User: The target is DNA-directed RNA polymerase subunit Rpo7 from the TACK group.

Target sequence: MYRIYKFKDVVRIPPERFGEDLKKVALDILREDYEGTVDRELGIVLTVTDVKIEEEGYILPGDGATYHEVEFSLIAFVPLRHEVVEGIVDNVNPKAGVEVNIGPINAFAHRSQLGDDRFIYDPATGSMVGERTKIRIKKGDKVRGKIVQVSYANEVRIGITMRQPYLGKIEDGGNGS

Starting minibinder: MRRRRRRRRRRIRKKLVEYLEFQIDRLEKGEGFAAIAAEFADLFSTVPGLAAETGFDPNDKDSLIAAFRLLLARFL

The predicted pose of the binder on its target:
């Protein structure tokens, strides 16, 4: 899911940028500092918006830069266990499962989690094929999954299952066909 | 630390652009309208001014496409 957080901070505006629009400079600095941050409490920080900067800056001894108080918003992606997500198959690994683009990051569905079936890799089409159902899952297909694991160790890792009712491949042949 | 975060930022941006462009393509083909509207309803309600700027309407394909194009332009 997506979240918005309101923050206050101080930005250091270097002298070489004094001629530029103050709000634009502050936005650039905040985006450089915050975008791509990964935190268990915030999730994955996507961008900074709604910057309000105090026009009256202050100076610290030994530093020619100006320091300005700012208020701003962070937009973050927060993957949650038990959340239902939709995504696009980005990669099919023959032995392991599929990577699914769920927005700002891929999630992984293990081969055993692709559906209530035994999925076998078809190298001719690059597809996982359900042995009983004949459902084909390949790069570019849209799928619905449920988040069963989220890990913030080193990099964010998201595990999904498609092995429950209403989950799995959608729109390219539908469970109703 | 900064290099790892910058690499992550670039990867996030690339993935999100790909995702949004795919959703625009689906909407233009008349596919997935209701599901896409439901999936992104929370994002549009939390991004300041986005609904007001695009005239977001979960029952209007063209308003959804406009909202996605604004997201691409504003954040990516």
């Amino acid at each position: 899911m997506y979240r918005i957080y309101k923050f206050k901070d101080v930005v250091r505006i270097p002298p070489e940028r004094f001629g530029e629009d103050l709000k634009k400079v502050a936005l650039d600095i905040l985006r450089e500092d915050y975008e791509g941050t990964v935190d268990r409490e915030l999730g994955i920080v996507l961008t900074v918006t709604d910057v309000k900067i105090e026009e009256e800056g202050y100076i610290l001894p030994g530093d020619g830069a100006t320091y300005h108080e700012v208020e701003f918003s962070l937009i973050a992606f927060v993957p949650l266990r038990h959340e239902v997500v939709e995504g696009i198959v980005d990669n099919v690994n023959p032995k392991a499962g599929v990577e699914v683009n769920i927005g700002p990051i891929n999630a992984f569905a293990h081969r055993s989690q692709l559906g209530d079936d035994r999925f076998i890799y078809d190298p001719a089409t690059g597809s996982m094929v359900g042995e009983r159902t004949k459902i084909r899952i390949k790069k570019g297909d849209k799928v619905r999954g449920k988040i069963v694991q989220v890990s913030y160790a080193n990099e964010v890792r998201i595990g999904i299952t498609m092995r429950q009712p209403y989950l799995g491949k959608i729109e390219d042949g539908g469970n109703g066909s | 630390m900064r290099r790892r975060r910058r690499r992550r930022r670039r990867r996030i941006r690339k993935k999100l652009v790909e995702y949004l462009e795919f959703q625009i393509d689906r909407l233009e083909k008349g596919e997935g309208f209701a599901a896409i509207a439901a999936e992104f309803a929370d994002l549009f309600s939390t991004v300041p001014g986005l609904a007001a700027e695009t005239g977001f309407d979960p029952n209007d394909k063209d308003s959804l496409i406009a909202a996605f194009r604004l997201l691409l332009a504003r954040f990516l």

Model: All structures and binding outcomes here are computed predictions, not measurements.

User: The first mutant has R8->K and R26->I in the binder's first helix. R8 hydrogen-bonds to the target's G36 backbone, touches V38 and pairs with E155, while R26 lies against target K142. What happens?

Model: Predicted affinity decreases sharply, so the starting design remains the template. Both new residues only graze the target, and binder Y19 loses its hydrogen bond to the target's E86 backbone. The lost backbone bonds may matter, but the replacements cannot be judged separately.

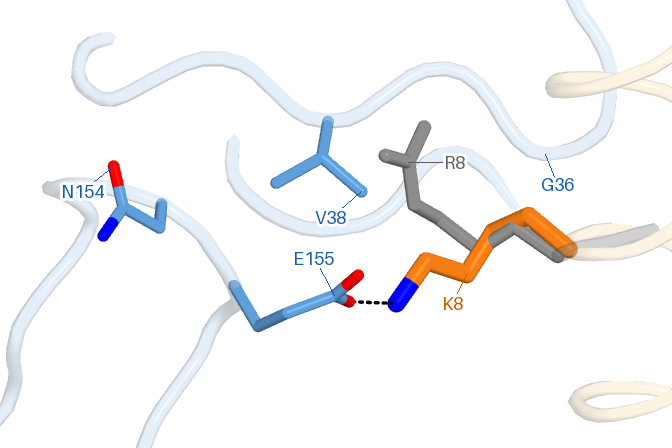
R8->K near target G36, V38 and E155, with the old side chain gray, the new one orange and target residues blue. Throughout, dashed lines are the polar contacts of just the one model drawn; the text follows the consensus of the predictions, so the two can differ.

User: What about R74->D in helix 4, where the arginine brushes target R31 and T49?

Model: This is predicted to be beneficial and becomes the template. D74 still hardly reaches R31, so the gain may come from removing a positive charge near that arginine.

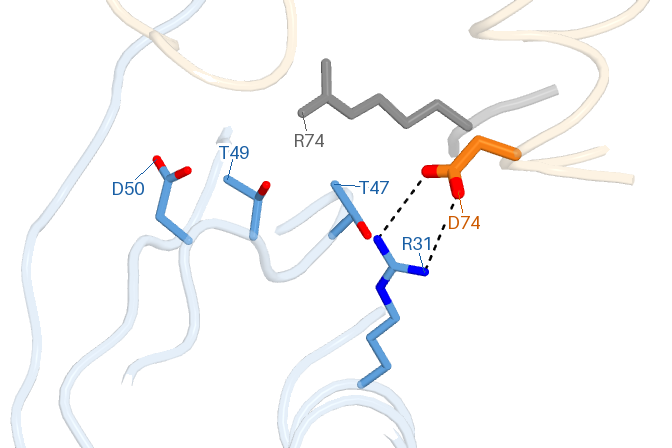
R74->D near target R31, T47, T49 and D50.

User: Binder I12 rests on target I44 and P104. How does I12->L fare?

Model: The prediction is neutral, and I12 stays. Leucine meets the same two residues, suggesting that this hydrophobic patch accepts either shape.

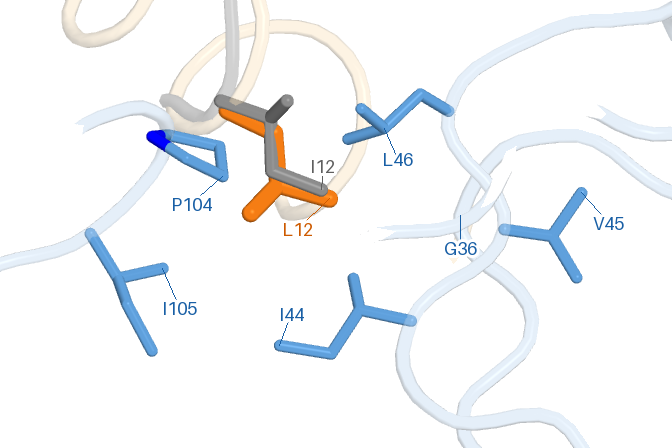
I12->L near target I44, L46 and P104.

User: Next are E39->D in helix 2 and D74->E. E39 skims target Y2 and I102, and D74 skims R31.

Model: Predicted affinity decreases, and neither is kept. E74 forms a salt bridge with target R31, but D39 has no stable contact and binder Y19 loses its backbone bond. The new charge pair apparently cannot compensate.

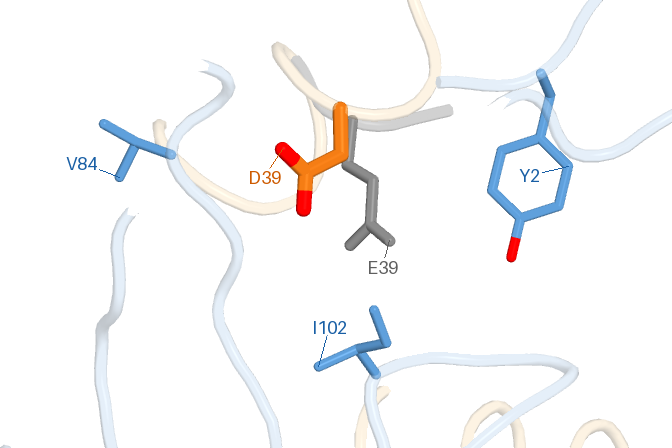
E39->D near target Y2, V84 and I102.

User: And F22->W with R26->Y? F22 sits on target I88 and K142. R26 also touches K142 and, in this template, pairs with E86 and D172.

Model: The pair is predicted to be deleterious and is dropped. W22 contacts target I88 and G140, while Y26 touches K142 without either salt bridge. Binder Y19's backbone bond and binder E31's bridge to K142 also vanish, so lost polar contacts are a plausible cause.

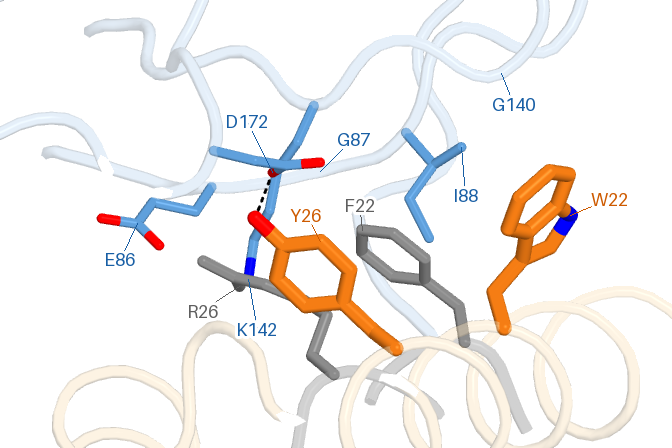
F22->W and R26->Y near target E86, I88, K142 and D172.

User: What do E39->I and L43->Y do in helix 2? E39 is just within reach of target Y2 and I102, and L43 leans on I75.

Model: Predicted affinity falls steeply, leaving the template unchanged. I39 meets target V85 and E86, and Y43 moves onto Y2 and I4. Binder R5 loses some packing far away, so the replacements may shift how the binder sits.

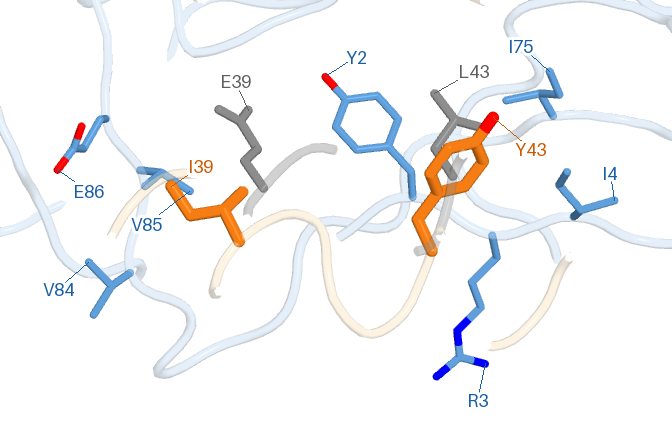
E39->I and L43->Y near target Y2, I4, I75, V85 and E86.

User: Consider R13->K with A35->V. R13 forms a salt bridge with target E35, and A35, in helix 2, grazes target E86.

Model: They are predicted to be neutral and are not carried forward. K13 preserves the bridge, so either positive side chain seems to serve. V35 adds contact with E86 to no evident benefit.

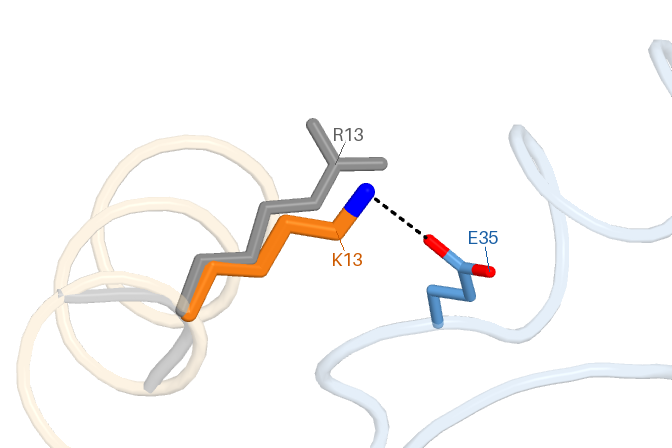
R13->K beside target E35.

User: How about R5->H with L43->V? R5 hydrogen-bonds to the backbone of target E32, D33 and E35, and L43 touches I75.

Model: Predicted affinity decreases, so both are discarded. H5 merely rests on target T37, while V43 touches Y2 and I75. The likelier cause is that histidine lacks arginine's reach and multiple hydrogen-bond donors, though valine may contribute.

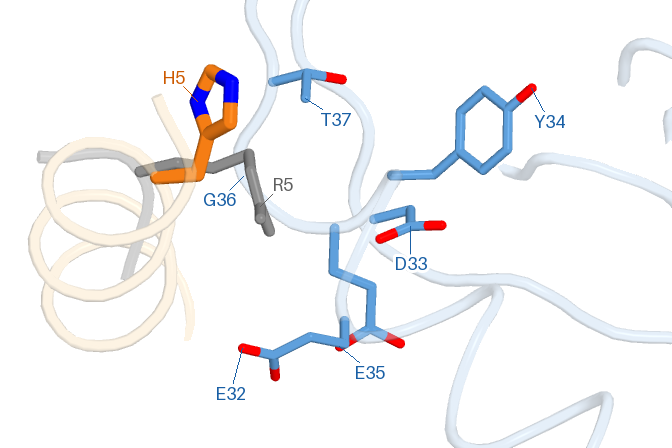
R5->H near target E32, D33, E35 and T37.

User: Now take R8->N with V47->I. R8 engages target G36, V38 and E155, and V47, in a loop, lies on I4 and I75.

Model: Predicted affinity increases, and both enter the template. N8 keeps the G36 backbone bond without the E155 salt bridge, and I47 contacts only I75. The contacts do not explain the gain, but the bridge appears dispensable.

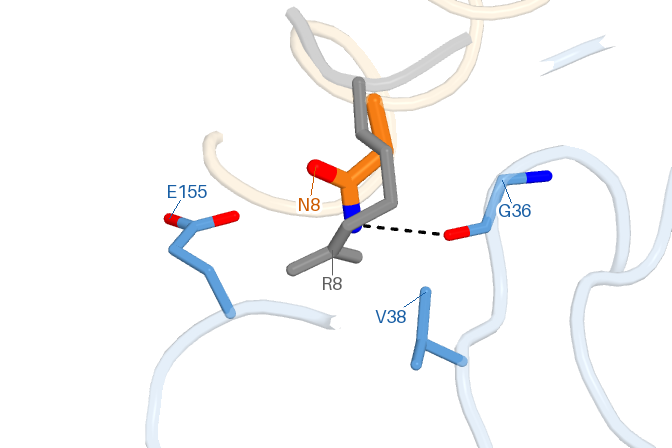
R8->N near target G36, V38 and E155.

User: What of L16->F with F22->W? L16 touches target G103 and P104, with a backbone bond to G103, and F22 touches I88 and K142.

Model: This mutant is predicted to be beneficial and takes over as the template. F16 loses the backbone bond but extends to target Y2 and L46, while W22 spans E86, G87, I88 and K142. The larger rings probably cover more nonpolar surface. Tryptophan's earlier setback may therefore reflect its partner, Y26.

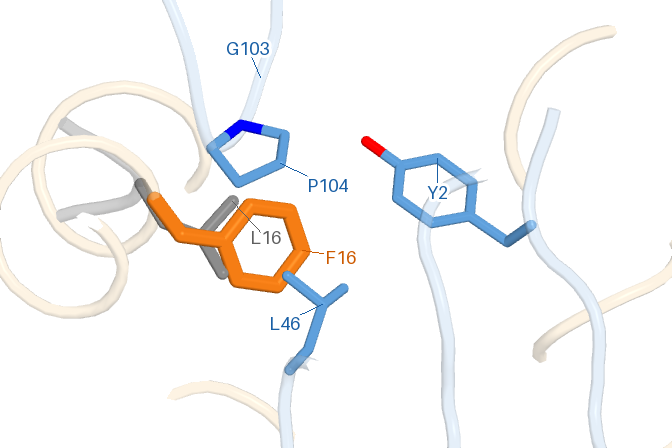
L16->F near target Y2, L46, G103 and P104.

User: Next come N8->Q and A35->R. N8 bonds to the target's G36 backbone, and A35 scarcely meets E86.

Model: Predicted affinity is about unchanged, so the template stands. Q8 retains the bond, suggesting either amide can supply it. R35 touches target E86 and bonds to the V84 backbone, without a net gain.

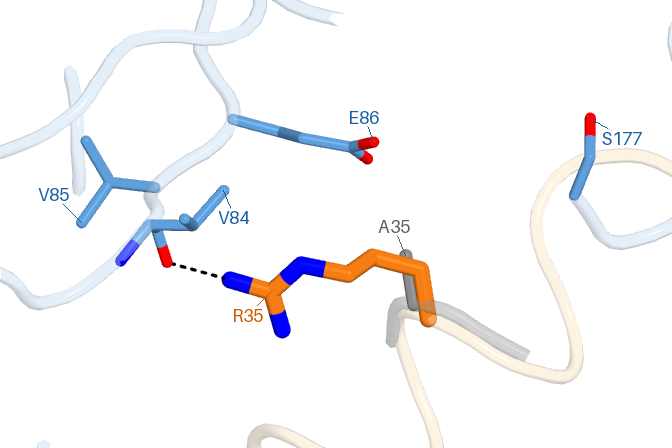
A35->R near target V84, V85 and E86.

User: And F16->Y with P48->V? F16 covers target Y2, L46, G103 and P104, and the loop residue P48 touches D50.

Model: The predicted effect is neutral, and neither is adopted. Y16 keeps the packing and adds a hydrogen bond to target Y2, while V48 loses contact. Both may be minor, or they may cancel.

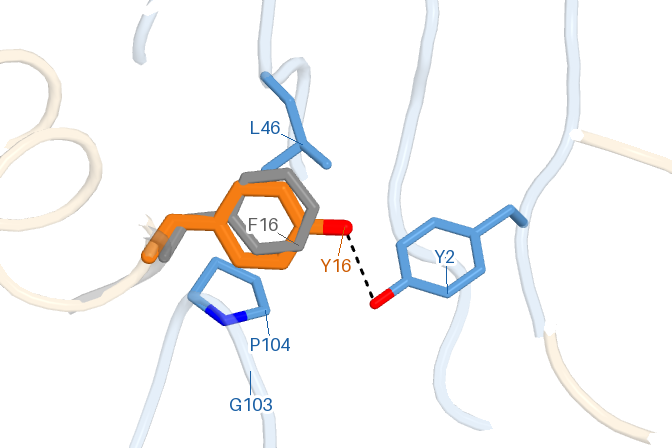
F16->Y near target Y2, L46, G103 and P104.

User: What happens with K15->L and E31->Q? K15 pairs with target D90, bonds to N106 and touches P104. E31, in a loop, pairs with K142 and bonds to the G173 backbone, but lies near D172.

Model: Predicted affinity increases, giving a new template. L15 nestles against target N101, P104, I105 and N106, its backbone bonding to N101, and binder F16 gains a backbone bond to G103. Q31 makes only glancing contact. Closer packing and less repulsion from D172 could each outweigh the lost salt bridges.

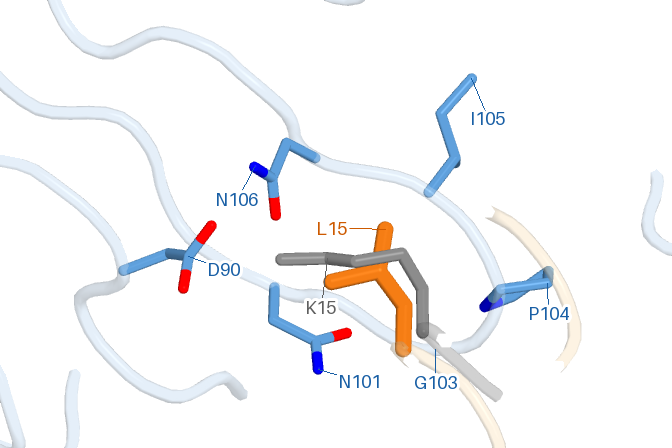
K15->L near target D90, N101, P104, I105 and N106.

User: How does A35->R fare with L50->S? A35 grazes target E86, and L50, in helix 3, has no lasting target contact.

Model: The combination is predicted to be deleterious and is set aside. R35 again reaches target V84 and E86, S50 makes no steady contact, and binder Y19 loses its backbone bond. Since R35 appeared in a neutral mutant, serine may be unsettling the binder's fold, although the template also differs.

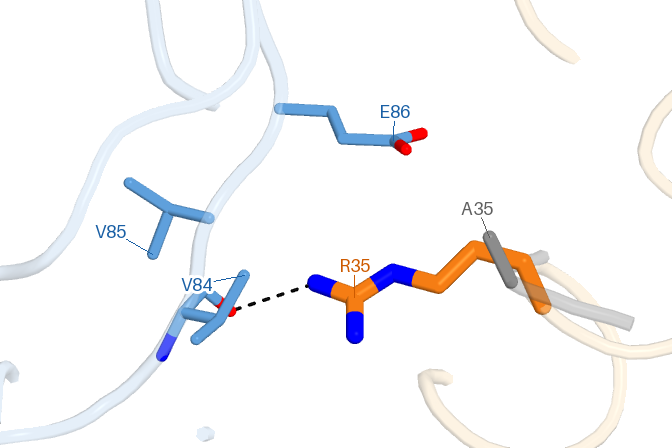
A35->R near target V84, V85 and E86.

User: What about E39->W with L43->F? Both old residues now touch target Y2, and L43 also touches I4.

Model: Predicted affinity decreases, and the template is retained. W39 lies along target E83, V84 and V85, bonding to the V84 backbone, and F43 adds I75. Yet binder Y19 loses its hold on E86 and N101, so the added bulk may displace more useful contacts.

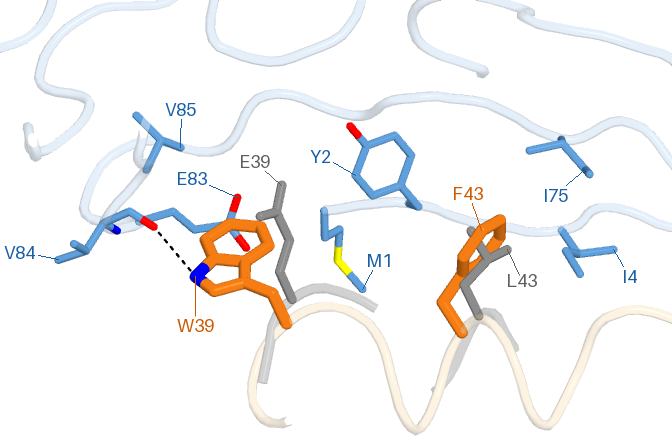
E39->W and L43->F near target Y2, I4, I75, E83, V84 and V85.

User: Which design is best overall, and what does this target want?

Model: The best carries R8->N, K15->L, L16->F, F22->W, E31->Q, V47->I and R74->D. It is predicted to bind far better than the start, with a confidently modelled interface.

Final sequence: MRRRRRRNRRRIRKLFVEYLEWQIDRLEKGQGFAAIAAEFADLFSTIPGLAAETGFDPNDKDSLIAAFRLLLADFL

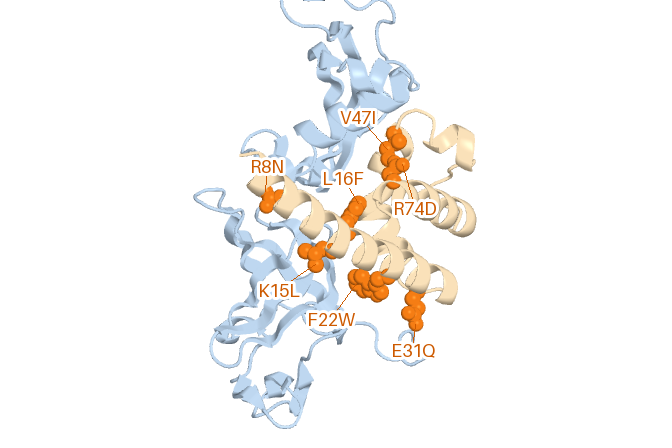
The final complex, with the target pale blue, the binder pale orange and changed side chains as orange spheres.

The predictions favor a first helix with polar contacts at one end and hydrophobic packing further along. Binder R5 and an amide at 8 bond to the target's backbone between E32 and G36, while positive residues at 6, 9 and 13 pair with target E32 and E35. Beyond them, the favored residues are isoleucine or leucine at 12, leucine at 15 and an aromatic at 16, around target P104, then tryptophan at 22 over target I88 and arginine at 26 near target E86. Binder Y19 seems worth protecting, since every mutant that loses its bond to the E86 backbone has lower predicted affinity.

Elsewhere, the predictions favor binder L43 and I47 against the target's Y2, I4 and I75 patch, neutral glutamine at 31 and aspartate at 74. They disfavor the tested pairs that replace binder R5, R26, E39, L43 or L50, particularly those putting aromatics at 43, though no single replacement in them can take the blame. An extra salt bridge or hydrogen bond is no guarantee of higher predicted affinity.